Interviewer: The target is a gamma-glutamylcyclotransferase AIG2-like domain-containing protein from Actinomycetes, with this sequence: MSELLFSYGTLRQSGVQQALFGRAVPTVADVLPGYRVDVVVITDPEVIAQSGSDRHPILRRGADGDAVDGACLELTPDELAAADAYEVDDYVRVAVTLGSGRNAWVYVAGEDAA

The starting nanobody is: QGQLVESGGGLVQPGGSLRLSCADAGDISGYFLMAWYRQAPGKERELVARIIRDVNIKYADFVKGRFTISRDNAKSTLYLQMNSLKPEDTAMYYCARWVDPRVAIEYWGQGTRVTVSA

Predicted structure:
Amino acid sequence: MSELLFSYGTLRQSGVQQALFGRAVPTVADVLPGYRVDVVVITDPEVIAQSGSDRHPILRRGADGDAVDGACLELTPDELAAADAYEVDDYVRVAVTLGSGRNAWVYVAGEDAA
Amino acid sequence: QGQLVESGGGLVQPGGSLRLSCADAGDISGYFLMAWYRQAPGKERELVARIIRDVNIKYADFVKGRFTISRDNAKSTLYLQMNSLKPEDTAMYYCARWVDPRVAIEYWGQGTRVTVSA
Repeated sequence: MSELLFSYGTLRQSGVQQALFGRAVPTVADVLPGYRVDVVVITDPEVIAQSGSDRHPILRRGADGDAVDGACLELTPDELAAADAYEVDDYVRVAVTLGSGRNAWVYVAGEDAA
Repeated sequence: QGQLVESGGGLVQPGGSLRLSCADAGDISGYFLMAWYRQAPGKERELVARIIRDVNIKYADFVKGRFTISRDNAKSTLYLQMNSLKPEDTAMYYCARWVDPRVAIEYWGQGTRVTVSA
């Protein structure tokens, strides 16, 4: 049994996949319509120091006609749980329909706590 | 900040045990991903075990139940208990951590050497 996850971010990277899943995960290119990649300003000094930047990409709902290029990963339930643990504090997992017509999960920004 | 120091390596006979420690001056309870890697001379660095937010643990297939990863947030320390050691476990062992999933930047320690030989 597998789950389809769309990623525009670091889950596509071999190093991340090896750390989380213990394997390279084949990716299939796809598109997420109605979203755009925006920039968020990070204030956490440790994140800034390690990344070298106070500016990081984040997925935001966009206008009709906007789209984000990314890739789909087929994950087992255990692998999806690892991805959830990897993303959970920053994002919420939601169901979407991709440009190909496939249904997939994607992580989107939750509201920041004040 | 973010300085990882490994210890606990050494020379051990086959079948022996070692416990590796990875200390961080900071509070590790906030780190979402910590891991142990190893590298034998002339080989690629490979994952041994990792833990995500104290809730999700994975071991490499070659571990086969011999190693246990754990973390003690009160002592700011990540551990790797290594039992039933084999000559092929000989390598430099590294601790790693990742702070933010949006930027896959990992910090590494200097490593601690494990040698398994008769």

Designer: All structures and binding effects here are computed predictions, not measurements.

Interviewer: Numbering sequentially along each chain, does R97L in the binder tighten or loosen the modelled complex?

Designer: It loosens it, so the starting design remains the current lead. R97, in CDR3, only grazes the target's E46 and Q50, yet with leucine the binder has no reliable placement. Such light contacts hardly explain the loss, though a positive charge near the target's E46 may help.

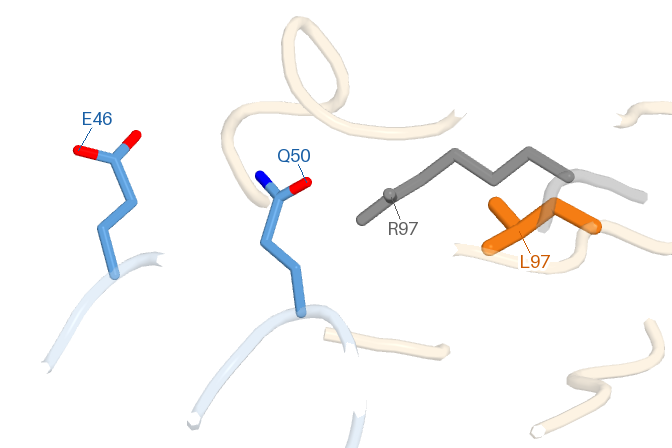
R97L beside target E46 and Q50, with the old side chain gray, the new one orange and target residues blue. These views use one predicted model apiece and draw its polar contacts as dashes; the text goes by what most predictions agree on, which may be fewer bonds.

Interviewer: Consider R53G/I105T. Does it raise, lower or preserve predicted binding?

Designer: It lowers it. In CDR2, R53 forms a salt bridge with target D89 and hydrogen bonds to the backbone of target A85 and Y86. In CDR3, I105 rests against target Q50 and S51. The variant's pose is uncertain. Glycine cannot replace arginine's bonds, but either edit could be responsible.

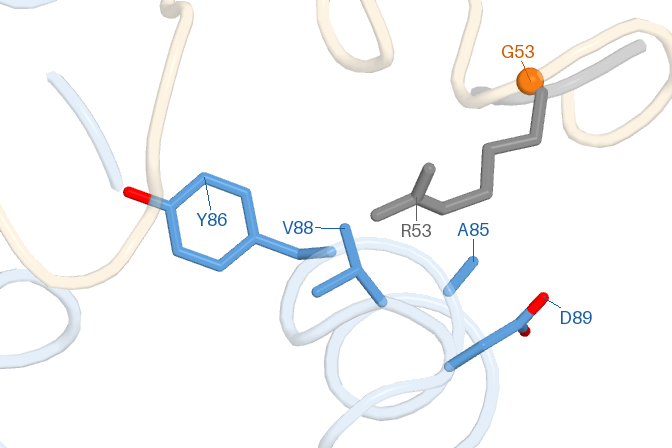
R53G with target A85, Y86, V88 and D89.

Interviewer: If you tried R50G/R53L, what would you anticipate for binding?

Designer: A predicted decline. R50, also in CDR2, hydrogen bonds to the backbone of target A19 and L20 and leans on L20. Neither replacement offers a charge or side-chain hydrogen bonds, and no convincing pose emerges. The pair probably removes polar anchors on separate target helices.

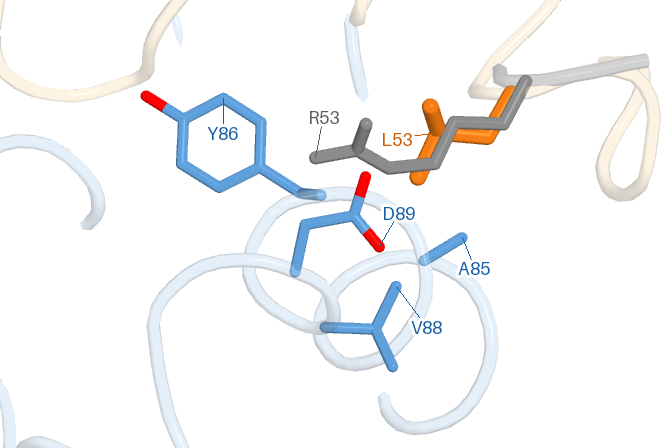
R53L overlaid on the earlier design's pose, near target A85, Y86, V88 and D89.

Interviewer: What consequence does R50K alone have?

Designer: Predicted binding becomes weaker, and the binder no longer settles into a clear position. Lysine keeps the charge, so charge alone seems insufficient. Arginine's flat guanidinium group offers several hydrogen-bond donors, which may suit the backbone carbonyls of target A19 and L20 better than a single amine does.

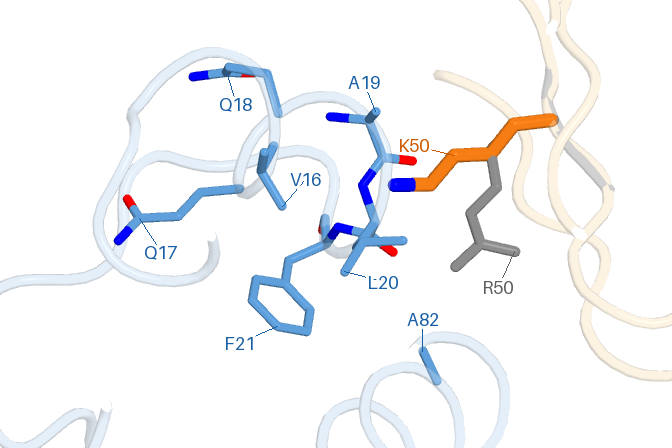
R50K overlaid on the earlier design's pose, with target residues including A19, L20 and F21.

Interviewer: Up, down or flat: predicted binding after V103K?

Designer: Down. V103, in CDR3, nestles against target S51 and H56, whereas the lysine variant cannot be placed with confidence. A long, charged side chain may be hard to accommodate where a compact one fits.

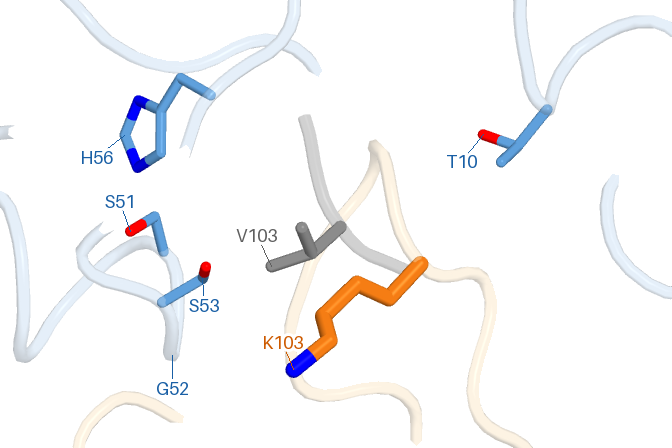
V103K among target T10, S51, G52, S53 and H56.

Interviewer: In the model, does R50Y tighten or loosen the complex?

Designer: It loosens it, leaving no dependable pose. Tyrosine can donate a hydrogen bond, but its rigid ring probably cannot reproduce arginine's hold on the backbone of target A19 and L20. As with lysine, this points to a need for arginine's particular geometry.

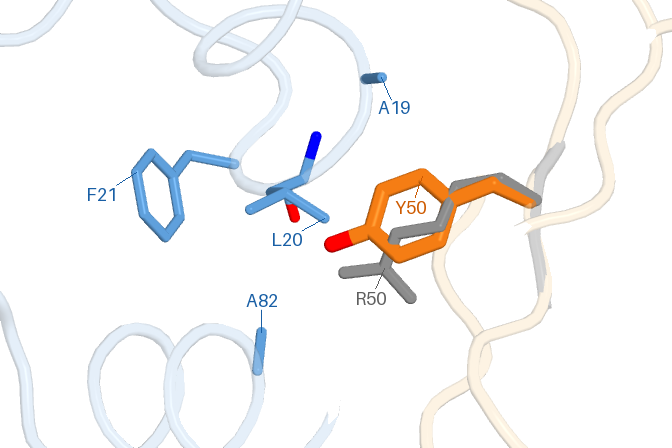
R50Y superimposed on the earlier design's pose, near target A19, L20, F21 and A82.

Interviewer: Take I52V/R53G/I105P. Is binding expected to rise, fall or hold?

Designer: To fall, so the starting design is still the current lead. I52, in CDR2, touches target L20, A82 and A85. This trial shortens it, removes R53's salt bridge to target D89, and puts a backbone-restricting proline beside target Q50 and S51. The new contacts are unresolved, and no single edit can be blamed.

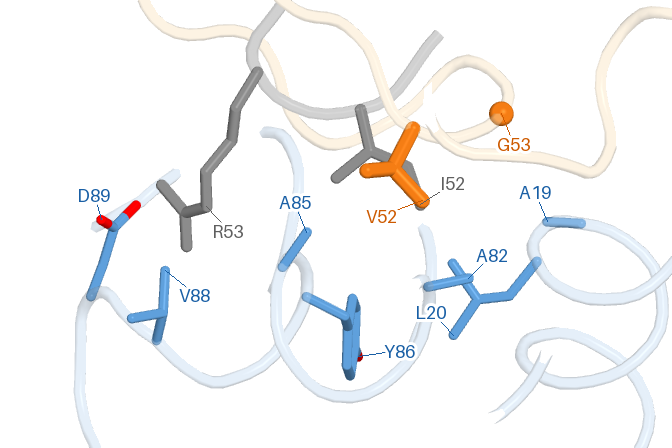
I52V/R53G with target residues including L20, A82, A85 and D89.

Interviewer: What would you anticipate from V103T?

Designer: An improvement in predicted binding, and it becomes the current lead. Threonine is about valine's size but carries a hydroxyl, and packing against target S51 and H56 gives way to a hydrogen bond with the S51 backbone. Next door, binder R102 gains a hydrogen bond to target H56, although binder W98 loses contact with target V16 and Y86. Given the lysine result, this spot seems to welcome polarity on a small side chain.

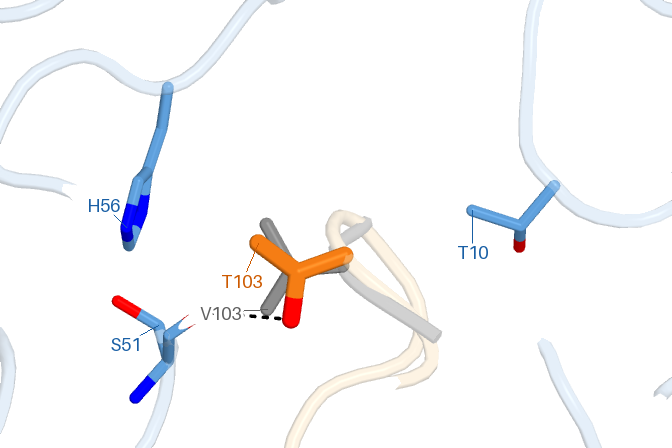
V103T beside target T10, S51 and H56.

Interviewer: With T103 in place, what does R53K/K58N/A104F do to binding?

Designer: It becomes much weaker in the prediction, with no trustworthy pose. In the current lead, R53 pairs with target D89, K58 in CDR2 lies against target F21, and A104 in CDR3 touches target T10. Phenylalanine might crowd that last spot, but the other edits could also disrupt their contacts.

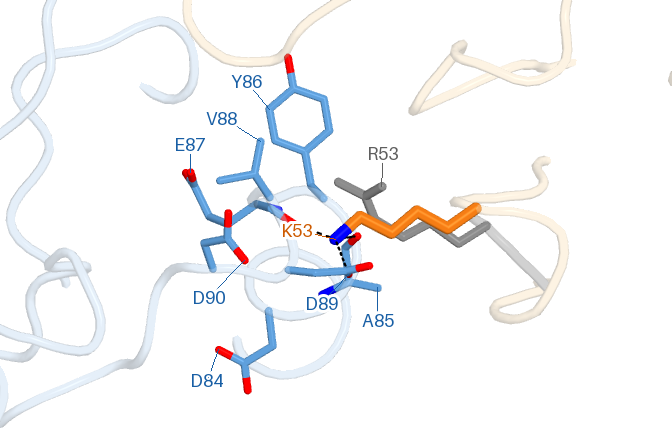
R53K with target residues including A85, Y86 and D89.

Interviewer: Is modelled binding up, down or flat after V99G/A104G?

Designer: Up, and both CDR3 edits join the current lead. V99 against target Q50 and A104 against target T10 become glycines that only brush the surface. Meanwhile, binder R97 gains a hydrogen bond to the backbone of target Q50, and binder I52 reaches target Y86 as binder F32 leaves it. Glycine's small size and flexibility may let the loop seat better, though the two edits' contributions cannot be separated.

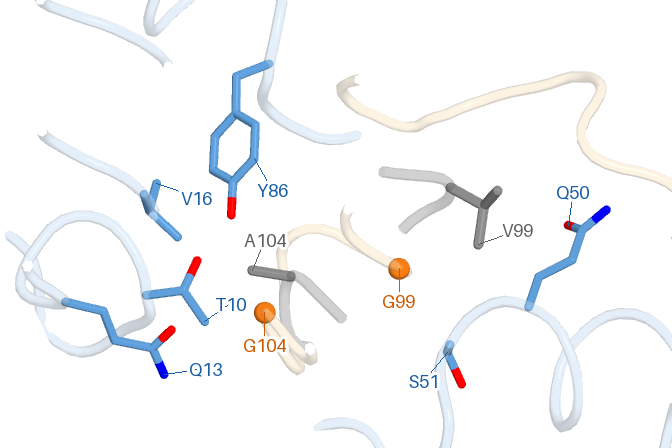
V99G/A104G with target residues including T10, Q13, Q50 and S51.

Interviewer: Does K58L/I105T tighten or loosen the computed complex?

Designer: Neither; it is about the same, so the current lead stays. Leucine lies against target F21 just as lysine does, suggesting that contact needs hydrocarbon more than charge. Binder position 105 trades contact with target G52 for a hydrogen bond to the target's S51 backbone, while binder P101 loses its backbone bond to target Y86. These changes may cancel.

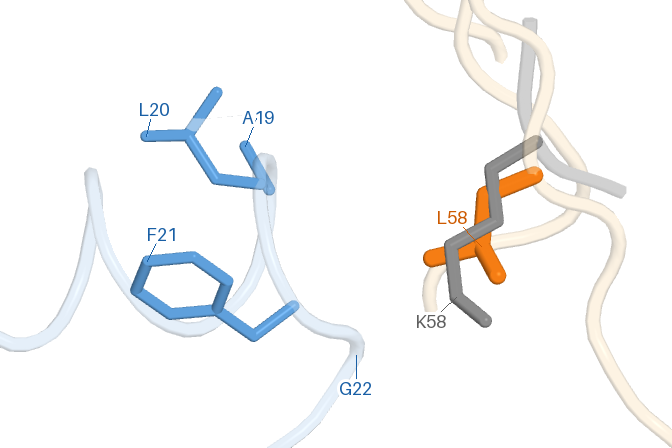
K58L near target A19, L20, F21 and G22.

Interviewer: Consider F32K. Does it raise, lower or preserve predicted binding?

Designer: It roughly preserves it, and the edit is not kept. F32, in CDR1, has no consistent target contact at this stage, whereas lysine forms a salt bridge with target D90, as does binder R102. However, binder D100 now sits near that same negative charge, and binder P101 loses its bond to target Y86. Those costs plausibly offset the new salt bridges.

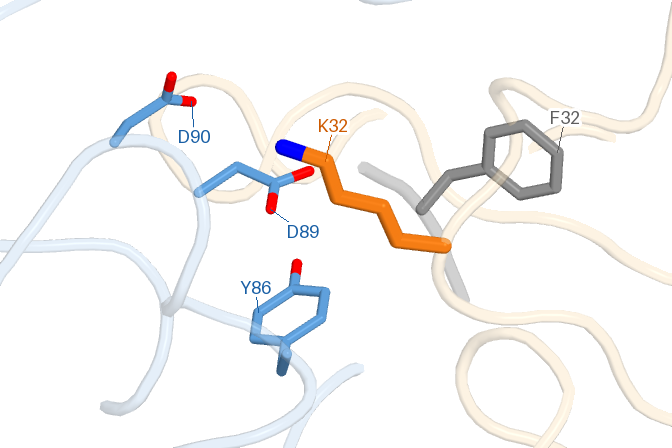
F32K with target Y86, D89 and D90.

Interviewer: If you tried I52V/K58L/D100G, what outcome would you expect?

Designer: Better predicted binding, making this the current lead. V52 keeps contact with target A85 and Y86 but gives up L20 and A82, and L58 still meets target F21. In CDR3, D100's packing against target S51 and H56 is replaced by a G100 backbone hydrogen bond to target Y86, while binder P101 loses its own. Binder F32 returns to target Y86, and framework L47 reaches target A19. Another glycine may ease the loop's fit, but no edit is isolated here.

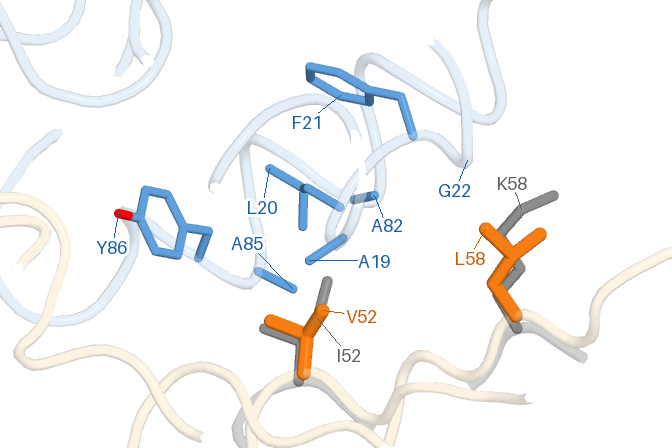
I52V/K58L with target residues including L20, F21, A85 and Y86.

Interviewer: What consequence does R50Y/R97Q/Y107I have?

Designer: Computed binding becomes far weaker, and the pose is left in doubt. The edits remove the arginines that bond to the target backbone, R50 at A19 and L20 and R97 at Q50. They also replace Y107 in CDR3, which skims target A49 through G52. R50Y is unfavorable alone in the starting design, so it likely contributes.

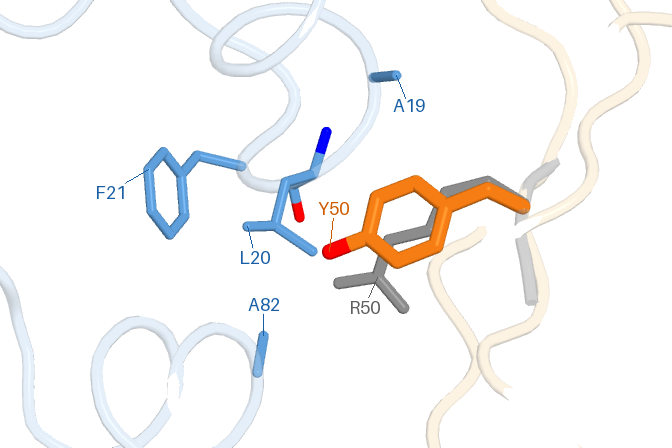
R50Y placed on the earlier design's pose, beside target A19, L20, F21 and A82.

Interviewer: Up, down or flat: predicted binding after F32I/Y107N?

Designer: Down. Isoleucine maintains the contact with target Y86, but N107 loses tyrosine's light touch on the target. The hydrogen bonds from binder R97 to target Q50 and binder G104 to target Q13 also disappear. Y107 may help support CDR3's shape, though F32I could share the blame.

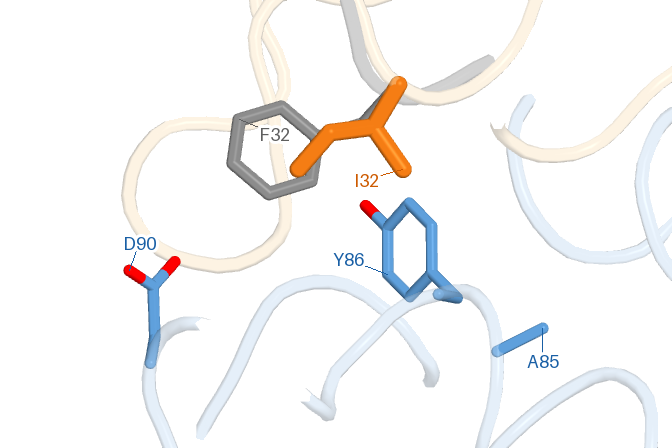
F32I near target A85, Y86 and D90.

Interviewer: In the model, does G30Y/Y107T tighten or loosen the complex?

Designer: It loosens it greatly. G30, in CDR1, only grazes target Q50, while tyrosine there rests on target E46, and other contacts appear too. But T107 has no lasting target contact, and binder G104 again loses its bond to target Q13. The contacts don't explain so large a drop; either edit might disturb a loop's shape.

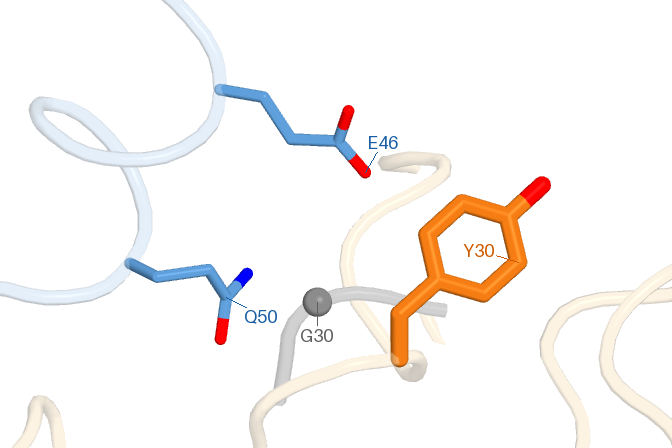
G30Y with target E46 and Q50.

Interviewer: Which design comes out best overall?

Designer: The one carrying I52V/K58L/V99G/D100G/V103T/A104G, which is predicted to bind far better than the start and has a confidently modelled interface. Its sequence is: QGQLVESGGGLVQPGGSLRLSCADAGDISGYFLMAWYRQAPGKERELVARIVRDVNILYADFVKGRFTISRDNAKSTLYLQMNSLKPEDTAMYYCARWGGPRTGIEYWGQGTRVTVSA

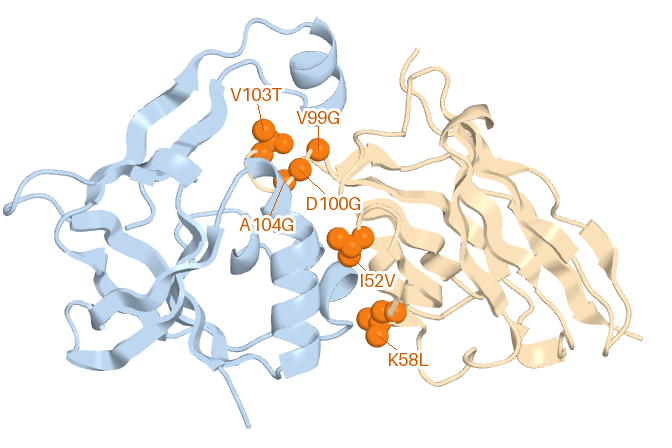
The whole final complex, with the target pale blue, the binder pale orange and side chains that differ from the start as orange spheres.

Interviewer: What does this target want from a binder?

Designer: The predictions favor arginine anchors on the binder: R50 for the backbone of target A19 and L20, R53 for target D89, and R97 for the backbone of target Q50. The evidence is most direct for positions 50 and 97, since 53 only changes alongside other edits. Around them, the favored design offers nonpolar surfaces, with F32, L33 and V52 against target Y86, L47 and W98 against target A19, and L58 against target F21.

In CDR3, they favor small residues and hydrogen bonds involving backbone: threonine at 103 for target S51 and, within combined edits, glycines at 99, 100 and 104. That loop also brings P101 to target T10 and R102 to target H56 and Y91. The predictions argue against replacing the anchoring arginines or putting lysine at 103 and, less certainly, against bulk at 104 or losing G30 or Y107. An added contact or salt bridge does not by itself assure stronger predicted binding.